Biochemist: The target is bS16, a protein of the small ribosomal subunit, here from Alphaproteobacteria. Its site combines a helical face with neighbouring strands and loops, and the binder is an antibody Fv.

Target sequence: MSLKIRLARAGSKKRPYYHIIVADAHSPRDGRFLEKVGSWNPMLPKDGDRVKLKAERIRYWLGHGAQPTDRVLRFLDTANLSKRSSHQKPCRVGSSGNESVSS

Starting design: VH: QVQLQQSGAELVKPGASVKLSCTPSGFTSDIIFIQWVKQRPEQGLEWIGRIFPKVGNIKYDPKFQGKATITADTSSNTAYLQLSSLTSEDTAVYYCASDYYDEEKGSLKEYWGQGTTVTVSS VL: DIEMTQSPSSLGVSVGEKVTMSCKSSQNLSNKIFNVNLLAWYQQKPGQSPKLLIYWGSTRASGVPDRFTGTGSGTDFTLTISSVKAEDLAVYYCQQLYSARHTFGAGTKLELK

Predicted structure:
Amino acid sequence: MSLKIRLARAGSKKRPYYHIIVADAHSPRDGRFLEKVGSWNPMLPKDGDRVKLKAERIRYWLGHGAQPTDRVLRFLDTANLSKRSSHQKPCRVGSSGNESVSS
Amino acid sequence: QVQLQQSGAELVKPGASVKLSCTPSGFTSDIIFIQWVKQRPEQGLEWIGRIFPKVGNIKYDPKFQGKATITADTSSNTAYLQLSSLTSEDTAVYYCASDYYDEEKGSLKEYWGQGTTVTVSS
Amino acid sequence: DIEMTQSPSSLGVSVGEKVTMSCKSSQNLSNKIFNVNLLAWYQQKPGQSPKLLIYWGSTRASGVPDRFTGTGSGTDFTLTISSVKAEDLAVYYCQQLYSARHTFGAGTKLELK
Repeated sequence: MSLKIRLARAGSKKRPYYHIIVADAHSPRDGRFLEKVGSWNPMLPKDGDRVKLKAERIRYWLGHGAQPTDRVLRFLDTANLSKRSSHQKPCRVGSSGNESVSS
Repeated sequence: QVQLQQSGAELVKPGASVKLSCTPSGFTSDIIFIQWVKQRPEQGLEWIGRIFPKVGNIKYDPKFQGKATITADTSSNTAYLQLSSLTSEDTAVYYCASDYYDEEKGSLKEYWGQGTTVTVSS
Repeated sequence: DIEMTQSPSSLGVSVGEKVTMSCKSSQNLSNKIFNVNLLAWYQQKPGQSPKLLIYWGSTRASGVPDRFTGTGSGTDFTLTISSVKAEDLAVYYCQQLYSARHTFGAGTKLELK
């Protein structure tokens, strides 16, 4: 059994909003999960923070073998383009993440 | 305040089974991770496996599949390590360990139980 | 599967000496997005549980003295003790955190000459 970092649908009818969660790969999308590590709000204006990532939490889960889905990987890659010298010290906001999982 | 309390030493006969426990206390998160590590006398550390009790997600090192069974009680977050068909090779100290990322201090905290000695003797 | 090789197996030192020990992995442990290596170093004294010294390749754990430094990247890692104290006599283990299976190295024993 593997852990995944994936999207989970949230929000109301006609206003989609997604949590980015860590969960067992075999869990239903609406099932139990370990932690919310971010969000994606496609309804925000272009200059709003549509994607929020808890970089320190994602890093923690990568160290426990969690595997990001392709969609989450794209979010992590986009965040990586803005990375700077955050020398392993955690930040209050998300920095770049990596999907480098074993398998 | 954060602690992992392990069950007491075991003296058992070959062929028997034993079930060790590891009970976390003082953790403020509902995300608890428990791993198990074996250390034979005067030898190195061997990773057995780990569990996330909240969702029952388990991983084993292939060397321990069939030998070790990791379970947990979600109400107490107690993790268990069951060892079956004991032989002298199973004589070791068995540790449980956990970690926690302290966001206020920006550091990973790691906690180890005191170890449980299992002695397999005829 | 990721194999971890530590060298030397044991090392004799004098108090005040600078010490280095090696850990090599069969696979690249770097995490490109966070620019860290998913590797940890542990210290274990006789009769005690292991203690985390270094995580993510080079980040010192809380309460670990400055004399302990983790360096290296990819497949080659080094633990350095800049000036050994008597209390540093222990076995040192590396551990890969890259996969869900957290493999340990065999250890390097640091002992007095």

Structural biologist: All the structures and effects on binding here are computed, with nothing measured experimentally. Numbering runs sequentially along each chain rather than following an antibody scheme.

Biochemist: Round 1 pairs heavy-chain F33T with light-chain W56K. The phenylalanine rests against target His64, and the tryptophan against target Arg59. What happens?

Structural biologist: The variant is predicted to bind far worse, with no reliable pose. Lysine might be repelled by target Arg59, but either edit could be responsible. The starting design remains the current lead.

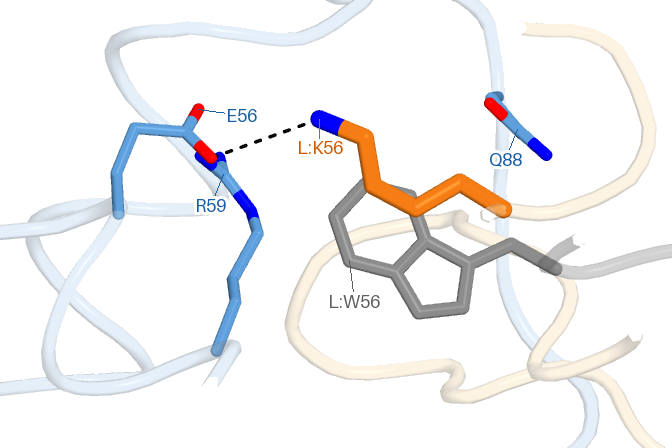
Light-chain W56K near target Glu56, Arg59 and Gln88, with the old side chain gray, the new one orange and target residues blue. Only one of the repeated predictions is pictured each time, with dashes for its possible hydrogen bonds; the text counts only contacts that most of the models share.

Biochemist: Round 2 is heavy-chain D99E/E103P. The aspartate hydrogen-bonds to target Tyr60 and His64 and lies against that tyrosine, while the glutamate only grazes target Arg57.

Structural biologist: This is expected to be a much weaker binder. In a shifted pose, heavy-chain Glu99 still touches both partners but loses the hydrogen bond to target Tyr60, and the proline makes no lasting contact. The longer acid may fit poorly, though proline could also distort the loop.

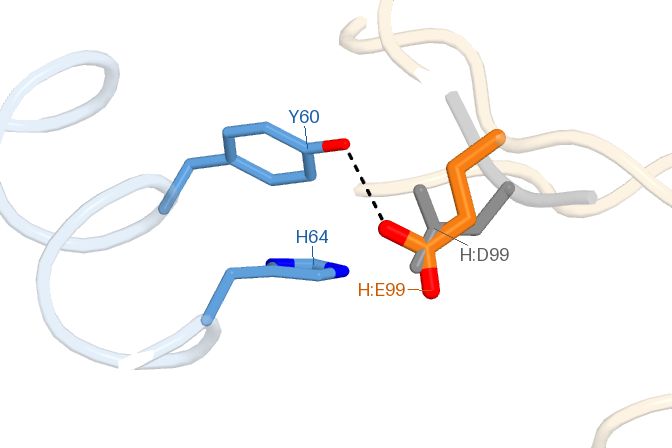
Heavy-chain D99E with target Tyr60 and His64.

Biochemist: Round 3 is light-chain N31I/F34I. The asparagine brushes target Leu62 and Ser100, and the phenylalanine sits against target Ala55, Ile58 and Leu62.

Structural biologist: The pair is predicted to be tolerated, without gain, so it is not kept. The pose moves, leaving light-chain Ile31 without a steady partner. Light-chain Ile34 meets target Arg59, Leu62 and Leu81, its backbone hydrogen-bonding to that arginine. Another hydrophobic side chain can apparently serve here.

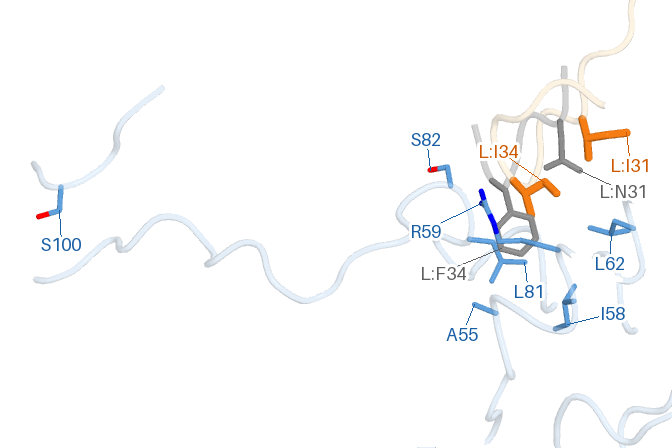
Light-chain N31I/F34I with target residues including Ala55, Ile58, Arg59, Leu62 and Leu81.

Biochemist: What about round 4, heavy-chain I31L? The isoleucine touches target Leu34, Glu35 and Trp61.

Structural biologist: It is predicted to bind better and becomes the current lead. Leucine keeps target Leu34 and Trp61 but leaves Glu35. The pose shifts, bringing heavy-chain Glu103 against target Arg57, though also near the like charge of target Glu35. Since leucine adds no contact itself, the benefit may come from how the antibody settles without isoleucine's branch beside the backbone.

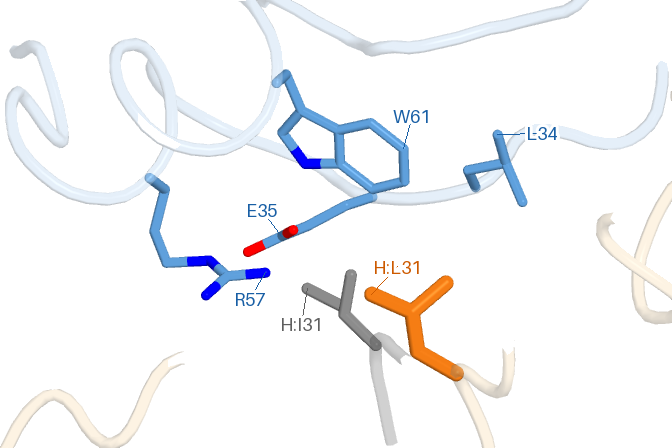
Heavy-chain I31L with target Leu34, Glu35, Arg57 and Trp61.

Biochemist: Round 5 is heavy-chain Y101G. In the current lead, this tyrosine hydrogen-bonds to target Glu56 and Arg59 and leans on Glu56 and Tyr60.

Structural biologist: The edit is predicted to be very damaging. The antibody repositions, and glycine offers only a backbone hydrogen bond to target Arg57. Losing both the ring and its hydroxyl probably loosens the hold on this helix.

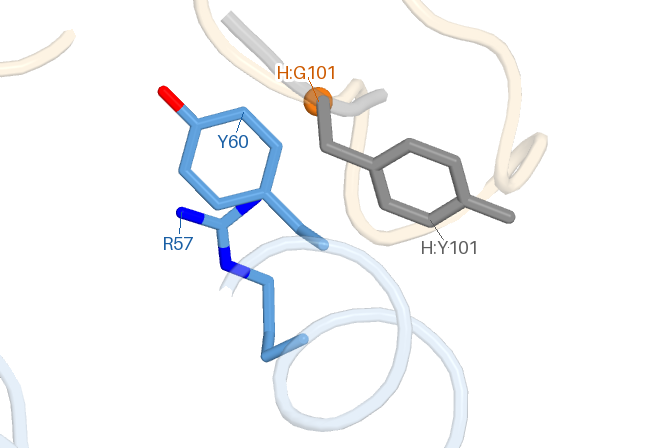
Heavy-chain Y101G near target Arg57 and Tyr60, with the old binder laid onto the new pose.

Biochemist: Round 6, heavy-chain L31M, replaces the leucine that touches target Leu34 and Trp61.

Structural biologist: Predicted binding is about the same, and leucine stays. The pose changes and methionine has no stable contact, which suggests that leucine's own packing contributes little.

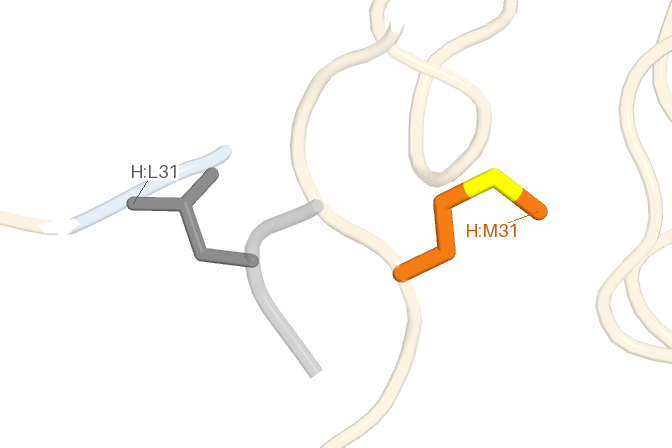
Heavy-chain L31M, with the old binder laid onto the new pose and no target residue close enough to draw.

Biochemist: Round 7 is heavy-chain F52I. That ring lies among target Leu3, Leu34, Trp61 and His64.

Structural biologist: It is predicted to be tolerated, leaving the current lead in place. Isoleucine reaches only target Leu3, but as the pose adjusts, heavy-chain Phe33 picks up target Tyr60 and Trp61, and the backbone of heavy-chain Asp99 bonds to target Tyr60. Those gains may offset the losses.

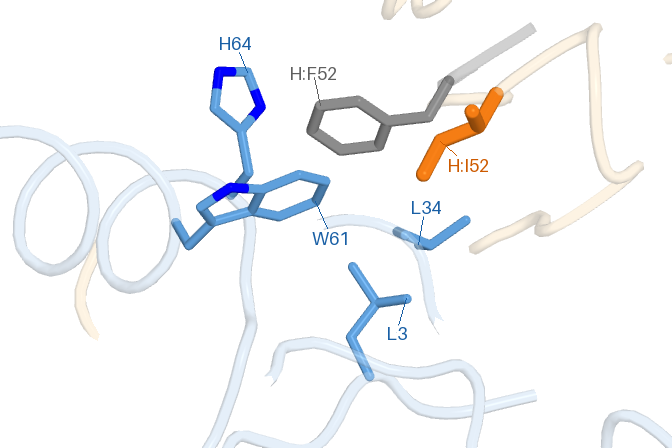
Heavy-chain F52I with target Leu3, Leu34, Trp61 and His64.

Biochemist: Round 8 combines heavy-chain D99H with light-chain W56I. The aspartate bonds to target Tyr60 and His64, and the tryptophan covers target Arg59.

Structural biologist: This variant is predicted to bind far more weakly, and it cannot be placed with confidence. Histidine may be unable to reproduce the small acid's hydrogen bonds, and isoleucine lacks tryptophan's broad face, but their effects cannot be separated.

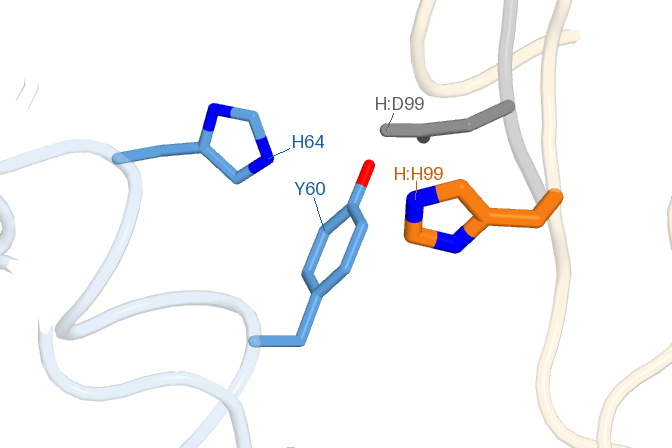
Heavy-chain D99H with target Tyr60 and His64.

Biochemist: Round 9 is light-chain F34Y/L38W. The phenylalanine now contacts target Ala55, Ile58, Arg59 and Leu62, while the leucine just reaches target Leu62 and Gly63.

Structural biologist: Together they are predicted to be very damaging. Tyrosine keeps target Leu62 but otherwise moves to Leu76 and Leu81, with a backbone hydrogen bond to target Ser82. Tryptophan lies on target Arg59, Leu62 and Gly63. The two enlarged side chains may compete for room, though neither can be blamed alone.

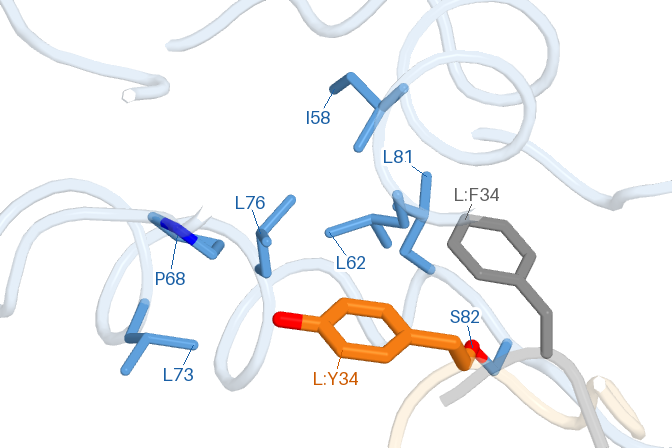
Light-chain F34Y with target residues including Ile58, Leu62, Leu76, Leu81 and Ser82.

Biochemist: Round 10 is light-chain F34W, changing that same ring on target Ala55, Ile58, Arg59 and Leu62. How does it fare?

Structural biologist: It is predicted to bind worse. Tryptophan retains only target Leu62, the pose shifts, and heavy-chain Glu103 loses a salt bridge to target Arg57. The double ring is probably too bulky for phenylalanine's place.

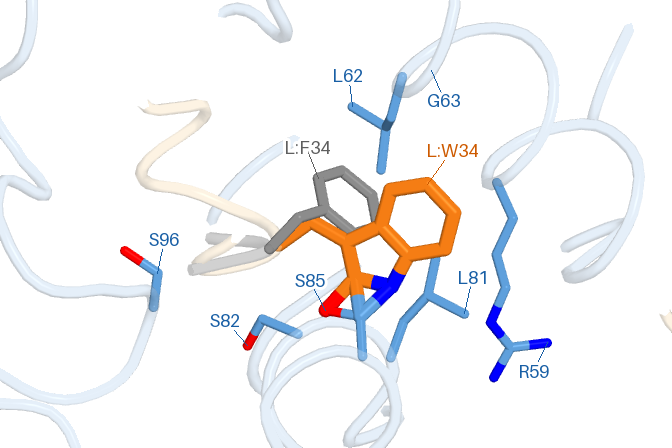
Light-chain F34W with target residues including Arg59, Leu62, Gly63 and Leu81.

Biochemist: Round 11 is heavy-chain D99E alone, at the aspartate bonded to target Tyr60 and His64.

Structural biologist: It is expected to be a far weaker binder, and no dependable pose emerges. So this edit needs no accompanying proline to do harm. With the charge unchanged, the likely problem is an extra methylene pushing the carboxylate out of position.

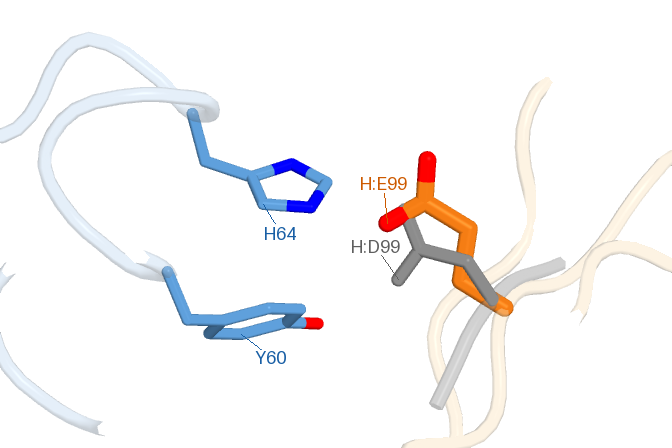
Heavy-chain D99E near target Tyr60 and His64, with the variant laid onto the earlier design's pose.

Biochemist: Round 12, heavy-chain F33Y, adds a hydroxyl to the ring touching target His64.

Structural biologist: Predicted binding is essentially unchanged, and the edit is left behind. Tyrosine makes the same contact, and its hydroxyl seems to add nothing.

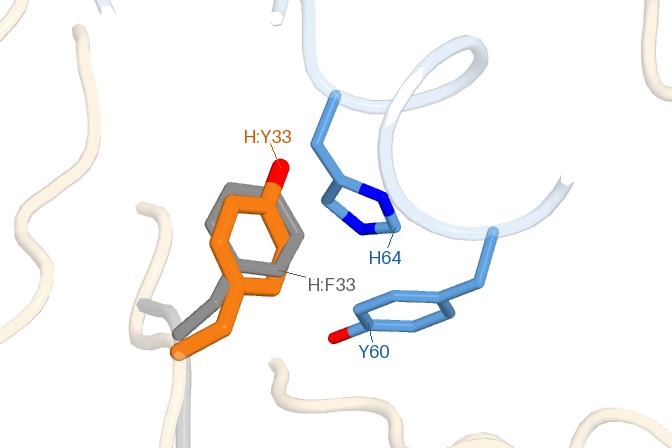
Heavy-chain F33Y with target Tyr60 and His64.

Biochemist: And round 13, heavy-chain F33S, which removes that ring from beside target His64?

Structural biologist: That too is predicted to be tolerated, without displacing the current lead. Serine scarcely reaches target Tyr60 and His64. Heavy-chain Arg50, Asp99 and Tyr101 gain hydrogen bonds, perhaps compensating for contacts lost at target Arg32 and Leu34. The ring looks dispensable, which casts suspicion on light-chain W56K in round 1, although threonine need not behave like serine.

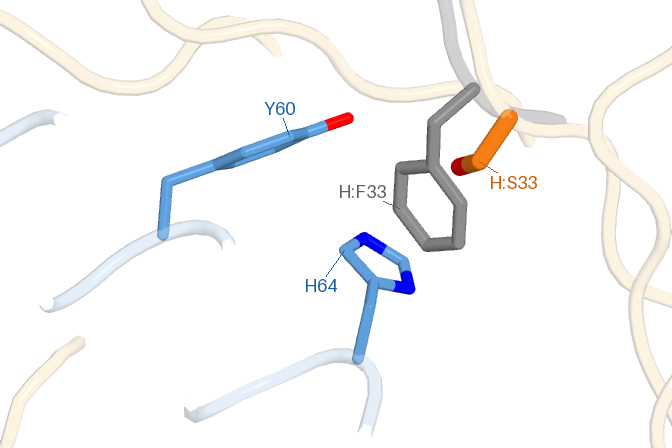
Heavy-chain F33S with target Tyr60 and His64.

Biochemist: Round 14 joins heavy-chain D99T and light-chain K32Y. The aspartate bonds to target Tyr60 and His64, whereas the lysine has no regular partner on the target.

Structural biologist: The pair is predicted to bind much worse, with no trustworthy pose. Given round 11, I suspect the loss of aspartate, since threonine is neutral and has less reach. The tyrosine's own effect is unknown.

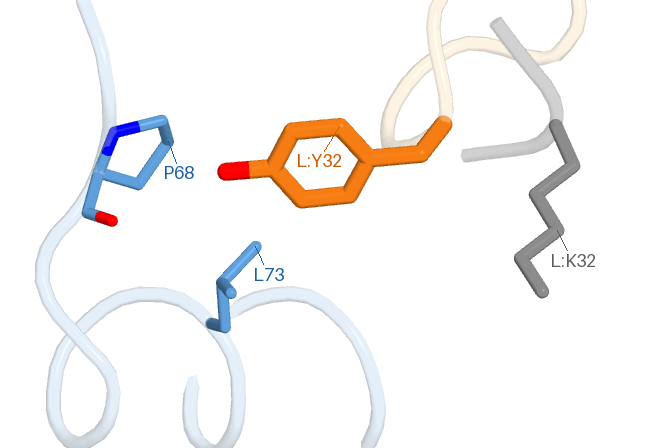
Light-chain K32Y near target Pro68 and Leu73, with the variant laid onto the earlier design's pose.

Biochemist: Round 15 is light-chain I33R/H102K. The isoleucine touches target Leu76, and the histidine bonds to the backbone of target Gly63 while resting on His64.

Structural biologist: It is expected to bind about as well, so the current lead stands. Arginine lies against target Leu73 and forms a salt bridge with Asp77. Lysine preserves histidine's contacts and adds a hydrogen bond to target His64. The new polar interactions may only repay the cost of taking charged groups out of water.

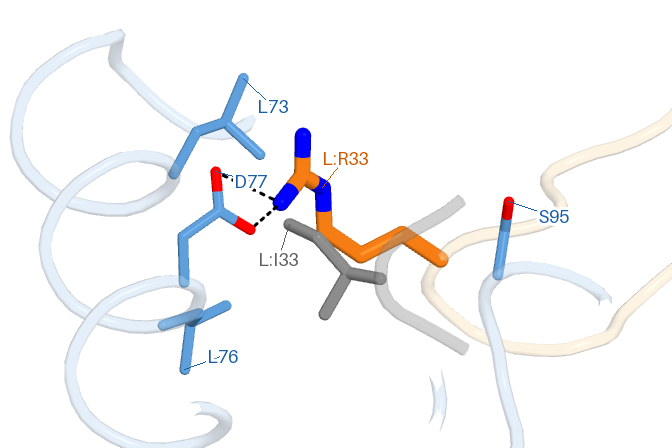
Light-chain I33R with target Leu73, Leu76, Asp77 and Ser95.

Biochemist: Round 16 is heavy-chain Y101R, at the tyrosine engaging target Glu56, Arg59 and Tyr60.

Structural biologist: The variant is predicted to bind much more weakly. Arginine gives up those partners and ends up against target Arg57, another positive charge. Repulsion may contribute, but the glycine result suggests that losing tyrosine's interactions is costly in itself.

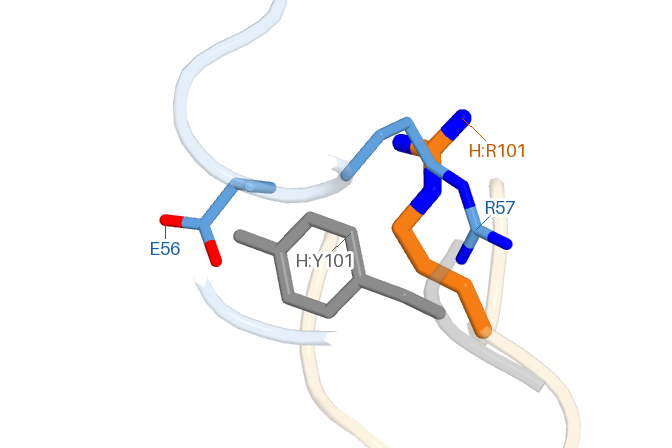
Heavy-chain Y101R near target Glu56 and Arg57, with the old binder laid onto the new pose.

Biochemist: Round 17 pairs heavy-chain V55I with light-chain L38F. The valine lies along target Arg32, Phe33 and Leu34, and the leucine skims target Leu62 and Gly63.

Structural biologist: This design is predicted to bind more tightly and becomes the current lead. Isoleucine keeps valine's partners, phenylalanine settles onto target Leu62 and Gly63, and heavy-chain Leu31 now reaches target Glu35. Somewhat larger hydrophobic groups plausibly fill spare space, though neither edit can claim the credit alone.

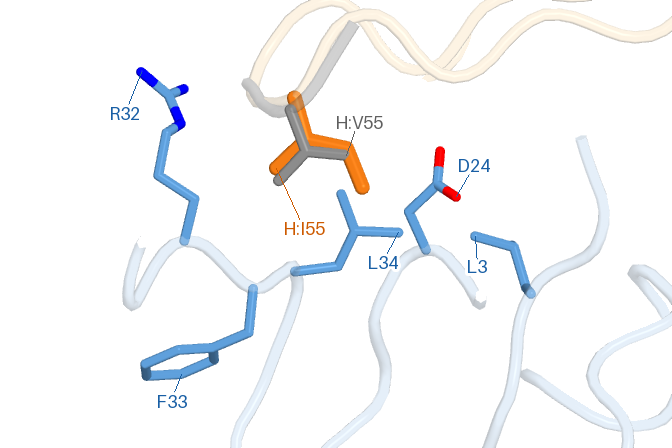
Heavy-chain V55I with target Leu3, Asp24, Arg32, Phe33 and Leu34.

Biochemist: Round 18 applies light-chain F34W to this lead, where the phenylalanine still meets target Ala55, Ile58, Arg59 and Leu62.

Structural biologist: Again it is expected to be a weaker binder. Tryptophan contacts target Ala55, Leu76 and Lys83, and heavy-chain Tyr101 loses its hydrogen bond to target Arg59. In both backgrounds the larger ring leaves target Ile58 and Arg59, consistent with a size limit.

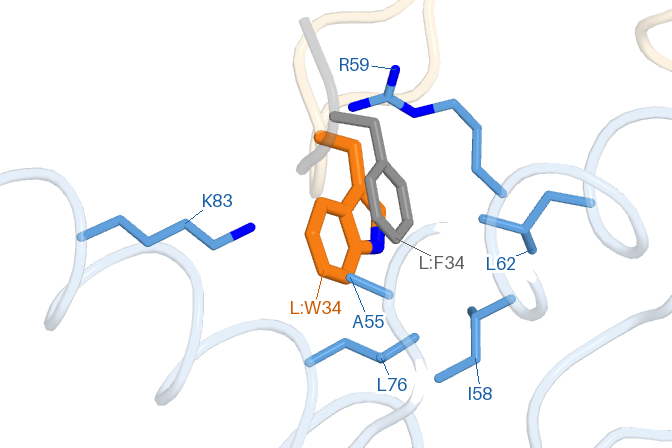
Light-chain F34W with target Ala55, Ile58, Arg59, Leu62, Leu76 and Lys83.

Biochemist: Which design comes out best overall?

Structural biologist: The one from round 17, carrying heavy-chain I31L/V55I and light-chain L38F. It is predicted to bind far better than the starting design, with a confidently modelled interface.

Final design: VH: QVQLQQSGAELVKPGASVKLSCTPSGFTSDLIFIQWVKQRPEQGLEWIGRIFPKIGNIKYDPKFQGKATITADTSSNTAYLQLSSLTSEDTAVYYCASDYYDEEKGSLKEYWGQGTTVTVSS VL: DIEMTQSPSSLGVSVGEKVTMSCKSSQNLSNKIFNVNFLAWYQQKPGQSPKLLIYWGSTRASGVPDRFTGTGSGTDFTLTISSVKAEDLAVYYCQQLYSARHTFGAGTKLELK

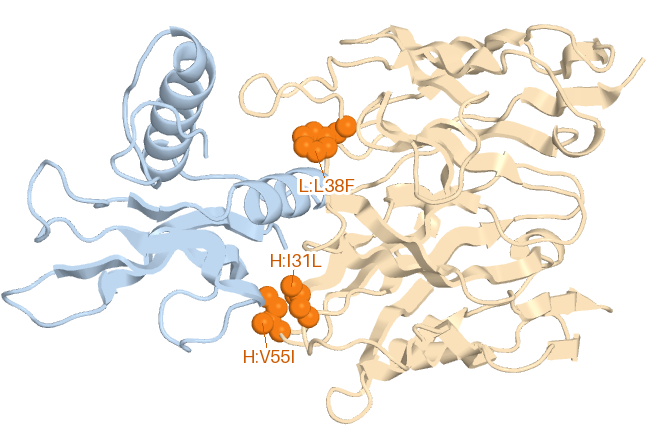
The whole final complex, with the target pale blue, the binder pale orange and side chains that differ from the start as orange spheres.

Biochemist: So what does this target want from a binder?

Structural biologist: The predictions favor a precise polar fit to the target helix bearing Glu56, Arg59, Tyr60 and His64. That means a short acid at heavy-chain Asp99 and a hydrogen-bonding aromatic at heavy-chain Tyr101. Around them, they favor moderately sized hydrophobic groups: heavy-chain Leu31 near target Leu34 and Trp61, where methionine does about as well, light-chain Phe34 on target Ile58 and Leu62, and heavy-chain Ile55 together with light-chain Phe38. Light-chain Trp56 seems worth keeping against target Arg59, though the evidence comes only from paired edits.

Heavy-chain Phe33 and Phe52 are more forgiving, and the extra polar contacts from light-chain I33R/H102K bring no predicted gain. The predictions argue against replacing heavy-chain Asp99, even with glutamate, trading heavy-chain Tyr101 for glycine or arginine, and enlarging light-chain Phe34 to tryptophan.